The starting design, a 118-residue nanobody (VHH), was modelled against strands and loops of an AMP-activated protein kinase glycogen-binding domain-containing protein from unclassified Elusimicrobiota. All structures were computed, and the effect of each change was judged from the predicted interface rather than measured.

Target sequence, possibly a single domain: MKAVKTAFVYKDAKAKSVKIAGSFTSWKDVKLTKKNGVWATDIYILPGTYPYHFTVDGKKKLDPGKPKAPTGDSLVDVN

Starting nanobody: EVQLVESGGGLVQPGGSLRLSCTASGMVFNIAYMGWYRQAPGNQRELAATISSDGSTEYADSVKGRFTISRDKNTVYLQMNSLKPEDTAVYYCHLLLLLAPGIYRLYWGQGTQVTVSS

The two are predicted to dock like this:
């Protein structure tokens, strides 16, 4: 299996800091960068389904429009 | 391994009703929840309704009171009443399996078109 370049986007023009953590980061924060009014990062992830969340200015936020895990995190499906 | 077979979409007049169904087949076990997301042209995919393994349900505010989700084993049903033009979308069945503690598998159907035309 090959890792897939997976894009994560968080739209918040007023935020000062956006980070992502998920099972694919061993739950360690990875910073997003702001471009064109949106926060984004790319992470190489093996195919699978992974829980994750954003931390926006120190507060946990979920990814809008993504399914939730029973534990309260967002889920991404990497193909 | 797992396939979702959707049916029940189509064209309906405002105020009409449709019933969607979705059956999970293959190596299906330990379902955490099933349900539908929908996507209108030009919009993000959004939750319409889900039903969890314990029978608890969740609905988007925009469909609450008009849509009813129910489940019988590996088949989930969405009864859509009092349909409005803004319900026009592709409806995607989804299934979340819990394979082991903290290990999930998410499946999506191919989508079924619902068109509410005035």
């Amino acid at each position: 299996m090959k890792a897939v370049k997976t894009a994560f986007v968080y739209k918040d023009a007023k935020a000062k800091s956006v980070k992502i953590a998920g099972s694919f980061t061993s739950w360690k924060d990875v910073k997003l960068t702001k471009k064109n009014g949106v926060w984004a990062t790319d992470i190489y992830i093996l195919p699978g389904t992974y829980p994750y969340h954003f931390t926006v200015d120190g507060k946990k936020k979920l990814d809008p429009g993504k399914p939730k895990a029973p534990t309260g995190d967002s889920l991404v499906d990497v193909n | 391994e797992v396939q979702l077979v959707e049916s029940g979409g189509g064209l309906v007049q405002p105020g009409g009703s449709l019933r969607l169904s979705c059956t999970a087949s293959g190596m299906v076990f330990n379902i955490a929840y099933m349900g539908w997301y929908r996507q209108a042209p030009g919009n993000q995919r959004e939750l319409a309704a889900t039903i969890s393994s314990d029978g608890s349900t969740e609905y988007a505010d925009s469909v609450k009171g008009r849509f009813t989700i129910s489940r019988d084993k590996n088949t989930v049903y969405l009864q859509m009443n009092s349909l409005k033009p803004e319900d026009t979308a592709v409806y995607y069945c989804h299934l979340l399996l819990l394979l082991a503690p903290g290990i999930y598998r998410l499946y999506w159907g191919q989508g079924t078109q619902v068109t509410v035309s005035s």

Residues were numbered sequentially along each chain, not by an antibody scheme. In the binder's CDR3 loop, Leu96 and Tyr104 rested on target Pro70 and Leu75, while Leu106 made a backbone hydrogen bond to target Thr49. Tyr33 in CDR1 engaged target Lys68, and framework residues Tyr37 and Trp108 lay against target Pro67. Each round changed the best binder so far, called the reference, beginning with this one.

Round 1 tested Glu58→Asp + Tyr104→Ser + Leu106→Phe. Glu58 in CDR2 had grazed target Lys68, Tyr104 had covered target Ala69, Pro70 and Leu75, and Leu106 had leaned on target Pro67 and Asp77. Predicted affinity was lower. No reliable pose emerged, but serine probably left bare a nonpolar patch that the ring had covered.

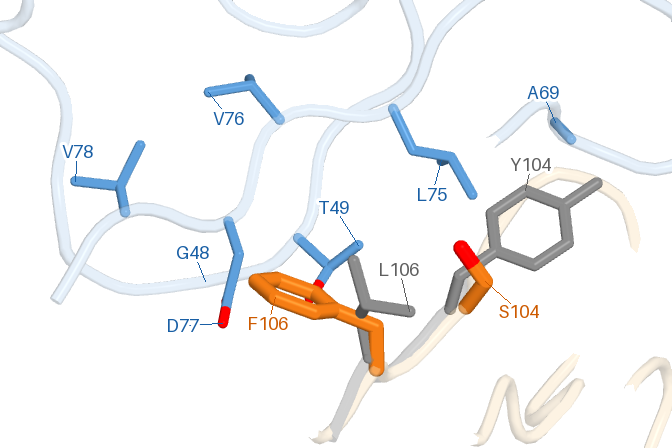
Tyr104→Ser and Leu106→Phe overlaid on the reference pose, with old side chains gray, new ones orange, and target residues including Thr49, Leu75 and Asp77 blue. Only one of the repeated predictions is pictured each time, with dashes for its possible hydrogen bonds; only those that persist from model to model count as bonds in the text.

Round 2 combined Ala32→Met + Tyr33→Phe + Glu58→Tyr. Ala32 and Glu58 had only brushed target Pro70 and Lys68, respectively, whereas Tyr33 had lain against that lysine and hydrogen-bonded to its backbone. The variant was expected to be a weaker binder. Its placement was uncertain, leaving the lost hydroxyl at 33 and the added bulk elsewhere as possible causes.

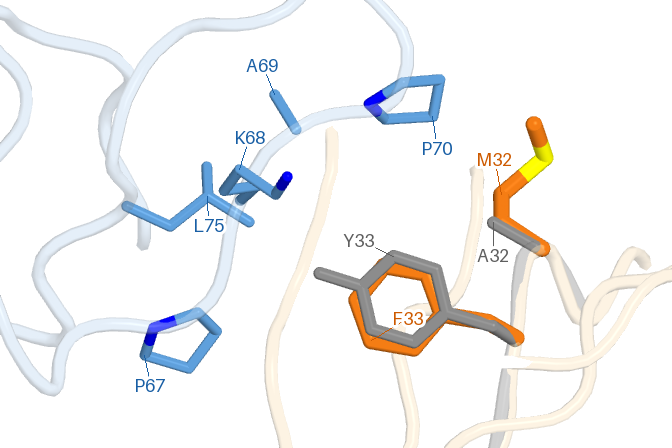
Tyr33→Phe and Ala32→Met overlaid on the reference pose near target Lys68 and Pro70.

In round 3, Leu96→Gly + Tyr104→Arg replaced both side chains resting on target Pro70 and Leu75. The pair was predicted to weaken binding. No dependable contacts were obtained, although glycine, which has no side chain, and charged arginine seemed poor partners for a hydrophobic surface.

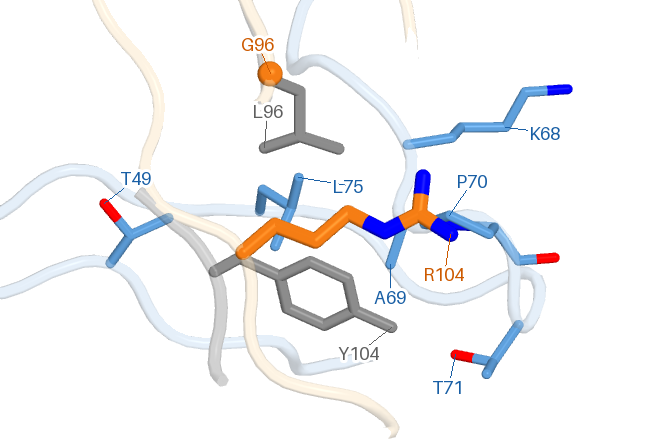
Tyr104→Arg and Leu96→Gly overlaid on the reference pose at target Pro70 and Leu75.

Round 4 introduced Tyr33→Phe + Arg105→Asn + Leu106→Val. Tyr33 had bonded to target Lys68, Arg105 had skimmed target Thr49, and Leu106 had reached target Pro67 and Asp77. Predicted affinity was lower, and the pose was unresolved. Phenylalanine's missing hydroxyl or valine's shorter reach may have contributed.

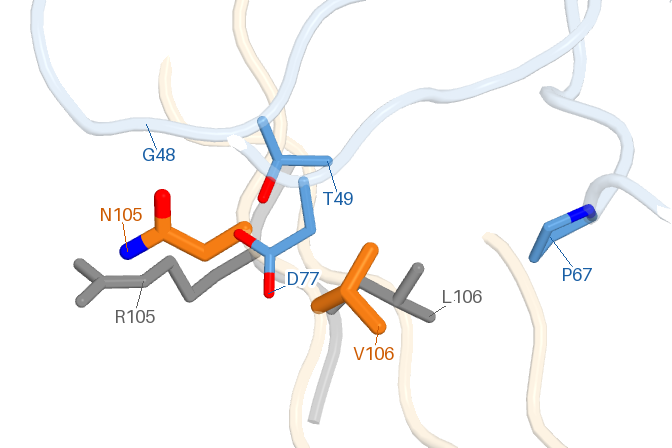
Leu106→Val and Arg105→Asn beside target Thr49, Pro67 and Asp77.

Round 5 made Leu96→Ile + Arg105→Gly + Leu106→Val, altering the leucine on target Pro70 and Leu75 and the pair beside target Thr49. These changes were predicted to weaken binding. The complex could not be placed reliably, but branching close to the backbone may have fitted less well than leucine, and glycine may have loosened the loop.

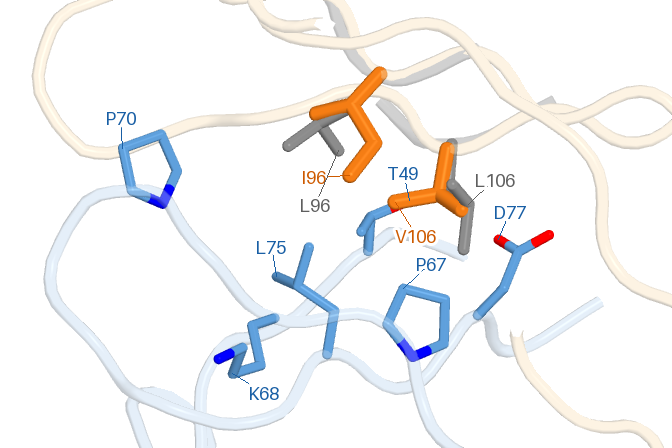
Leu106→Val and Leu96→Ile overlaid on the reference pose near target Pro67, Pro70 and Leu75.

Round 6 applied Tyr33→Trp + Tyr104→Arg + Leu106→Pro at the contacts with target Lys68, the Pro70 patch and Thr49, respectively. A weaker binder was expected, with no clear pose. Proline lacks a backbone NH and restricts the chain, so it may have disturbed the bond to Thr49, though the other changes could also have been responsible.

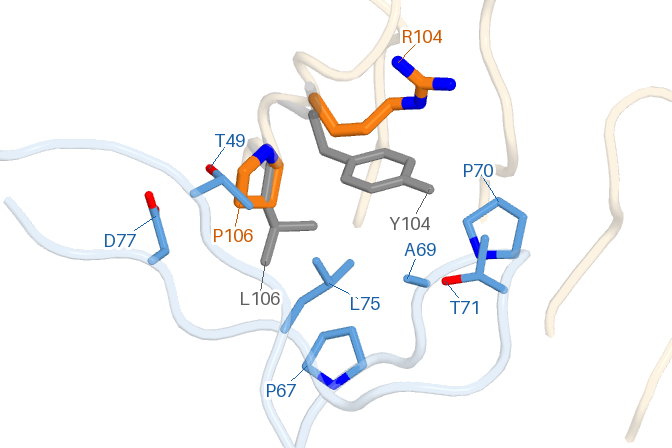
Tyr104→Arg and Leu106→Pro overlaid on the reference pose near target Thr49, Pro70 and Leu75.

Round 7 tried Phe29→Ser + Leu97→Lys, in CDR1 and CDR3, where neither original residue had touched the target consistently. Predicted affinity was essentially unchanged, and the starting design remained the reference. The variant's pose was uncertain, but the result was consistent with both positions lying outside the interface.

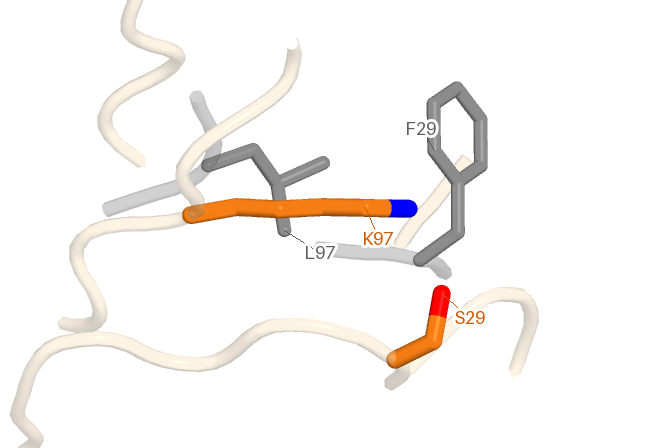
Phe29→Ser and Leu97→Lys, with no target residue near enough to draw.

Round 8 paired Tyr33→Gln + Arg105→Lys. Tyr33 had hydrogen-bonded to the backbone of target Lys68, and Arg105 had made marginal contact with target Thr49. Predicted affinity was much higher, and both changes entered the reference. Gln33 now rested on target Pro70, while Lys105 remained marginal. Binder Tyr37 took over the bond to the Lys68 backbone, Gly102 gained a backbone hydrogen bond to target Ser23, and Ile103 met target Tyr50. Tyr104 left target Ala69 and Pro70 and lay along the Thr49 strand, and Leu106 left target Pro67. The slimmer, flexible glutamine may have let the binder settle differently, although its effect was not separated from that of Lys105.

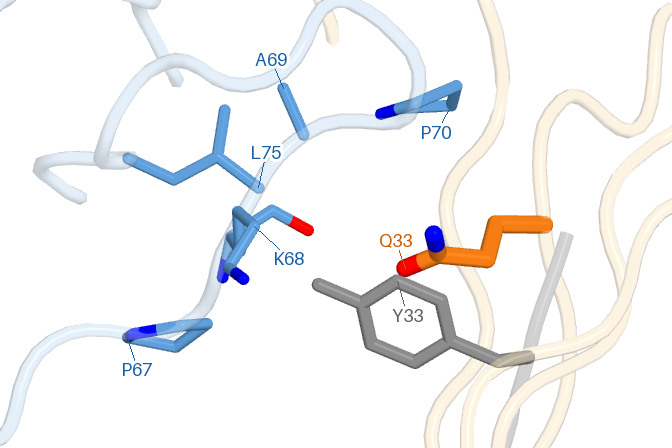
Tyr33→Gln beside target Pro67, Lys68 and Pro70.

Round 9 examined Ala32→Ile + Tyr104→Val. Ala32 had grazed target Pro70, while Tyr104 had bonded backbone to backbone with target Thr49 and lain against it, Pro51 and Leu75. The variant was expected to be a much weaker binder. It had no trustworthy pose; valine was plausibly too small to replace the ring, and isoleucine may have crowded Pro70.

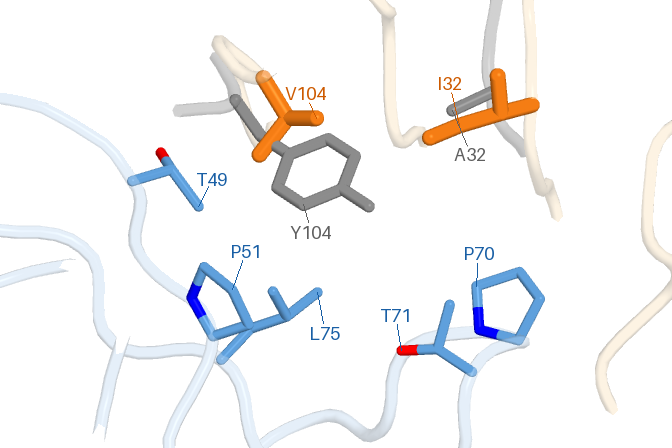
Tyr104→Val and Ala32→Ile near target Pro51, Pro70 and Leu75.

In round 10, Gln33→Phe + Leu106→Ile replaced the glutamine on target Pro70 and the leucine on target Thr49 and Asp77. This was predicted to weaken binding greatly. Phe33 still met Pro70, and Ile106 touched target Thr49, Pro67 and Leu75. Binder Gln44, His94 and Tyr104 gained contacts with target Pro64, Pro67 and Ala69, respectively, but the hydrogen bonds from binder Tyr37 and Gly102 disappeared, and Leu96 left Pro70. The binder appeared to have shifted, and its new contacts did not seem to repay those losses.

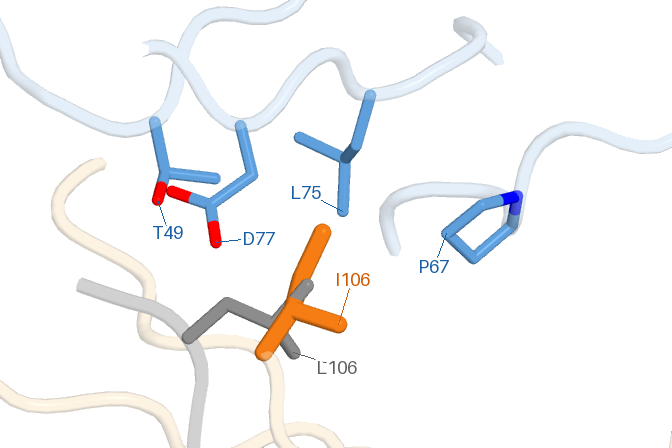
Leu106→Ile among target Thr49, Pro67, Leu75 and Asp77.

Round 11 tested Ser52→Val + Gly102→Val. Ser52 in CDR2 had scarcely reached target Pro70, and the Gly102 backbone had bonded to target Ser23. Predicted affinity was much lower. Val52 settled against Pro70 and binder Gln33 bonded to the target Lys68 backbone, but Val102 made no lasting contact. Binder Ile103 lost target Tyr50, and Tyr104 lost target Pro51 and its backbone bond with Thr49. Glycine probably allowed a turn or close approach that held this stretch against the target.

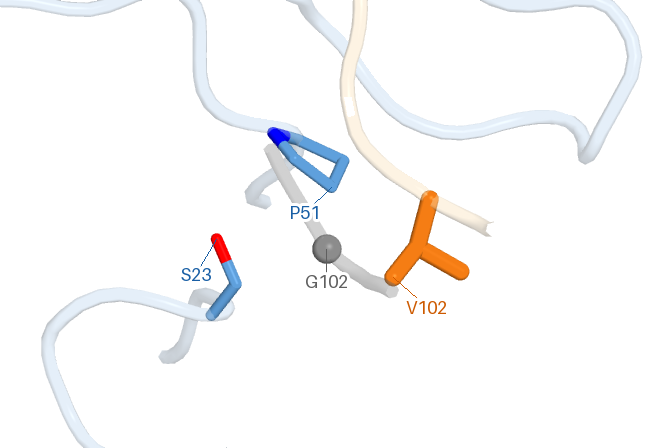
Gly102→Val near target Ser23 and Pro51.

Round 12 joined Gly102→Val + Tyr104→Ser, at residues whose backbones had bonded to target Ser23 and Thr49, respectively. A far weaker binder was expected. No pose was well defined, but the variant probably suffered from both a stiffer loop and the missing ring.

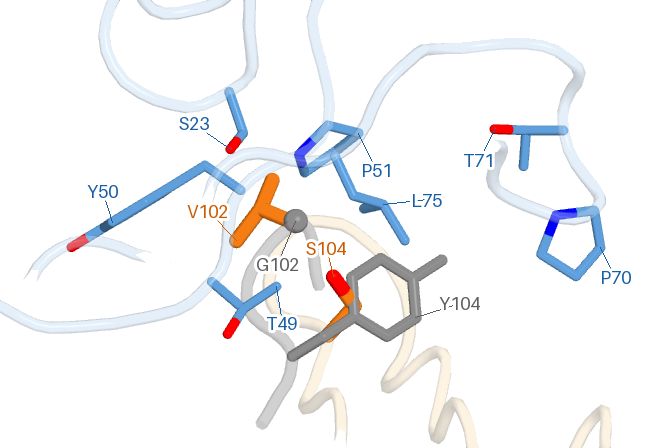
Tyr104→Ser and Gly102→Val near target Ser23, Thr49, Pro51 and Leu75.

Round 13 made Glu58→Asp + Ile103→Leu + Tyr104→Phe. Glu58 had lain against target Lys68 in a salt bridge, Ile103 had touched target Tyr50, and Tyr104 had covered target Thr49, Pro51 and Leu75. The set was predicted to strengthen binding, and the variant became the reference. Asp58 kept the salt bridge without the packing, Leu103 reached target Gly48 as well as Tyr50, and Phe104 retained the tyrosine's contacts, including its backbone bond. Leucine may have fitted the strand better, and the hydroxyl at 104 seemed dispensable, but no single change could be credited.

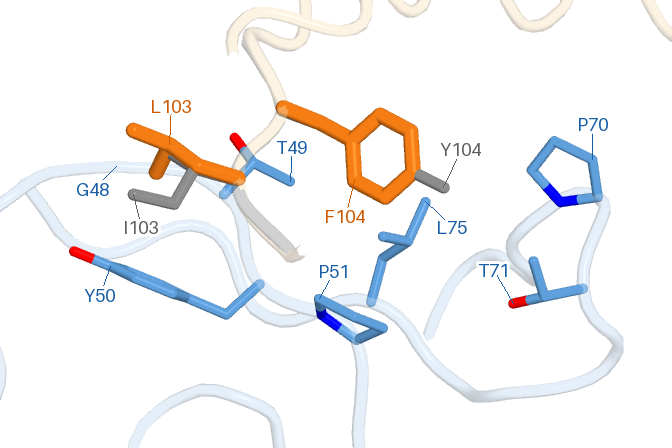
Tyr104→Phe and Ile103→Leu along target Gly48, Thr49, Tyr50 and Pro51.

Round 14 restored starting residues through Gln33→Tyr + Phe104→Tyr + Lys105→Arg. Gln33 had rested on target Pro70, Phe104 had covered target Thr49, Pro51 and Leu75, and Lys105 had brushed Thr49. Predicted affinity was far lower, with no reliable placement. Undoing both round 8 changes probably removed whatever had supported the rearranged interface.

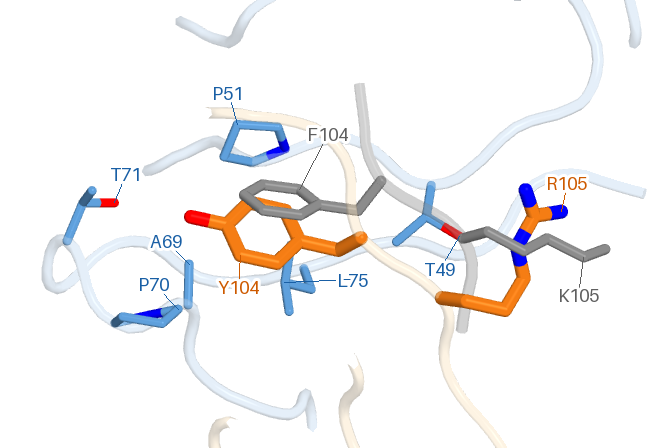
Phe104→Tyr and Lys105→Arg near target Thr49, Pro51 and Leu75.

Round 15 introduced Leu96→Phe + Phe104→Ser + Leu106→Ser. Leu96 had covered target Pro70 and Leu75, and the other two had lain against target Thr49 and bonded to it. The changes were predicted to weaken binding sharply. The pose was unresolved, but the serines removed much nonpolar surface, and a ring at 96 apparently could not compensate.

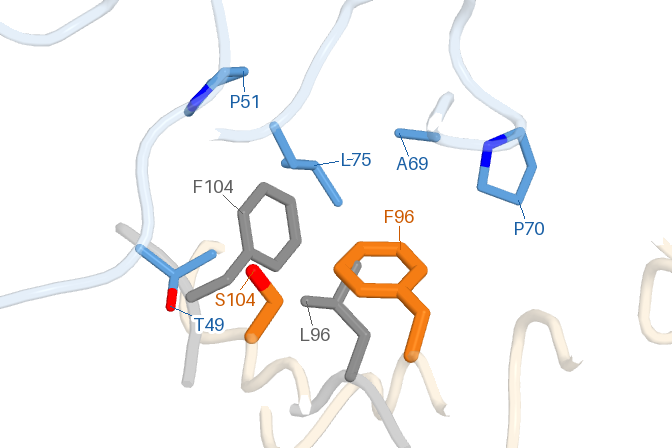
Leu96→Phe and Phe104→Ser near target Pro51, Pro70 and Leu75.

In round 16, Gly102→Asn + Phe104→Gln replaced the glycine bonded to target Ser23 and the ring over target Thr49, Pro51 and Leu75. The result was expected to be a much weaker binder. Its contacts could not be assigned, though polar glutamine was probably a poor substitute for the ring, and asparagine may have hindered the approach to Ser23.

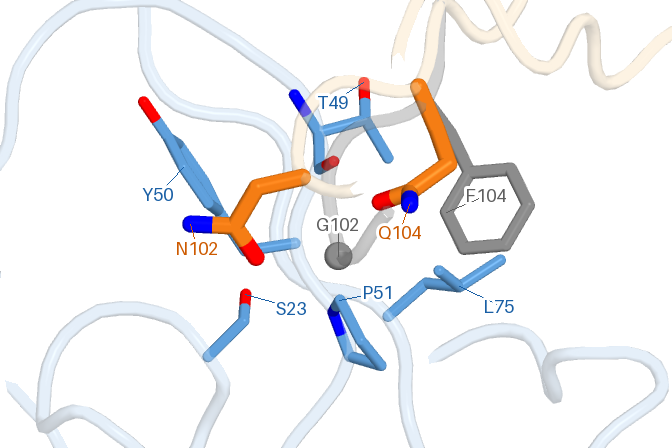
Phe104→Gln and Gly102→Asn overlaid on the reference pose near target Ser23, Thr49 and Pro51.

Round 17 tried Gln33→Tyr + Leu103→Ile + Phe104→Tyr. Gln33 had touched target Pro70, while Leu103 and Phe104 had lined the target strand from Gly48 to Pro51. Predicted affinity was much lower, and the pose was uncertain. Ile103 and Tyr104 had both been accommodated in round 8, and Lys105 was still present, so Tyr33 was the likeliest cause, though it was not tested alone.

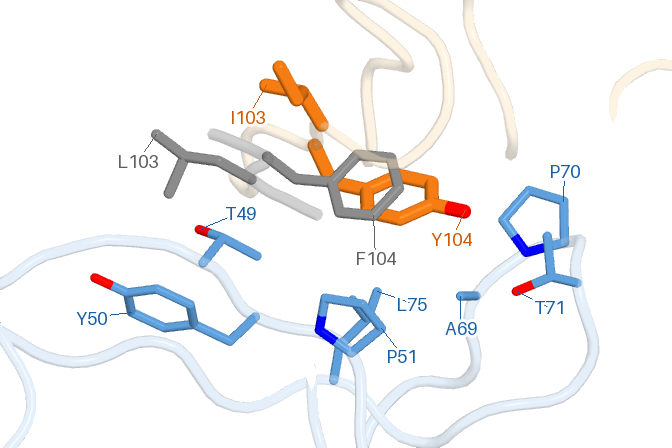
Phe104→Tyr and Leu103→Ile beside target Thr49, Tyr50 and Pro51.

Round 18 paired Gly102→Phe + Leu103→Gly. Gly102 had bonded to target Ser23, and Leu103 had rested on target Gly48 and Tyr50. The pair was predicted to weaken binding greatly. Neither new residue held a consistent contact, and binder Phe104 lost its backbone bond with target Thr49. As in round 11, disturbing this part of the loop appeared to loosen the neighbouring backbone pairing.

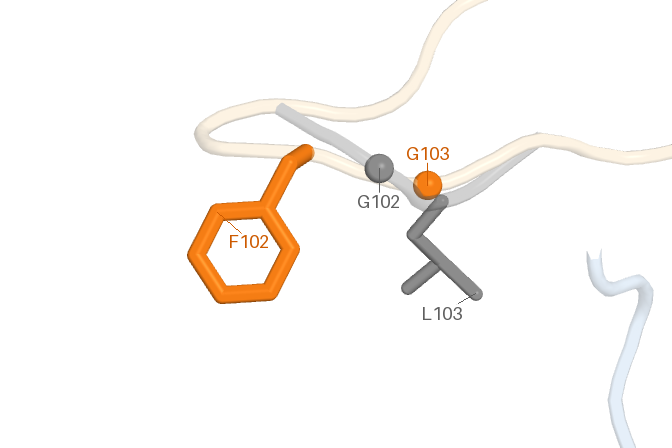
Gly102→Phe and Leu103→Gly, with the old binder overlaid on the new pose and no target residue near enough to draw.

Round 19 combined Leu103→Asp + Phe104→Tyr + Leu106→Phe, all at residues that had lined the target strand from Gly48 to Pro51. A much weaker binder was expected, and no dependable pose was found. Aspartate placed a charge where leucine had met target Tyr50, which was probably costly, and phenylalanine may have been too bulky at 106.

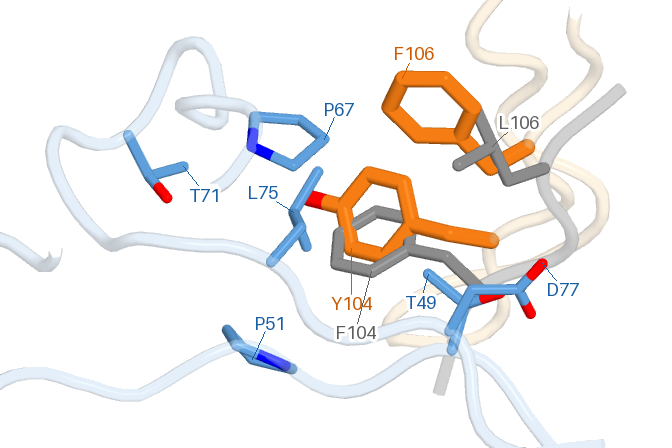
Phe104→Tyr and Leu106→Phe near target Thr49, Pro51, Leu75 and Asp77.

The best design overall came from round 13 and carried Tyr33→Gln + Glu58→Asp + Ile103→Leu + Tyr104→Phe + Arg105→Lys. Its predicted affinity was much higher than that of the starting design, and its interface was modelled with confidence.

Final nanobody: EVQLVESGGGLVQPGGSLRLSCTASGMVFNIAQMGWYRQAPGNQRELAATISSDGSTDYADSVKGRFTISRDKNTVYLQMNSLKPEDTAVYYCHLLLLLAPGLFKLYWGQGTQVTVSS

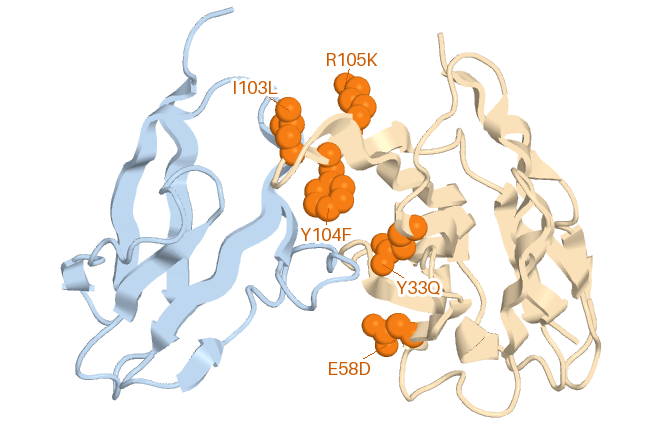
The whole final complex, with the target pale blue, the binder pale orange and side chains that differ from the start shown as orange spheres.

The predictions favored a binder that laid CDR3 along the target strand from Gly48 to Pro51, with backbone hydrogen bonds from binder positions 104 and 106 to target Thr49 and from 102 to target Ser23. The preferred binder residues were glycine at 102, an aliphatic side chain such as leucine at 103 against target Tyr50, an aromatic ring at 104 over target Pro51 and Leu75, and leucines at 96 and 106. At the target loop from Pro67 to Pro70, they favored binder Gln33 on Pro70, an acidic residue at 58 paired with Lys68, and framework Tyr37 and Trp108 on Pro67, with Tyr37 also bonding to the Lys68 backbone. Those framework residues were never varied, and binder Lys105 was retained despite making little contact.

The predictions disfavored variants with an aromatic residue in place of Gln33, a side chain at 102, glycine or aspartate at 103, a nonaromatic residue at 104, or replacements for Leu96 and Leu106. Because changes were always made in groups, each single-position preference remained an inference.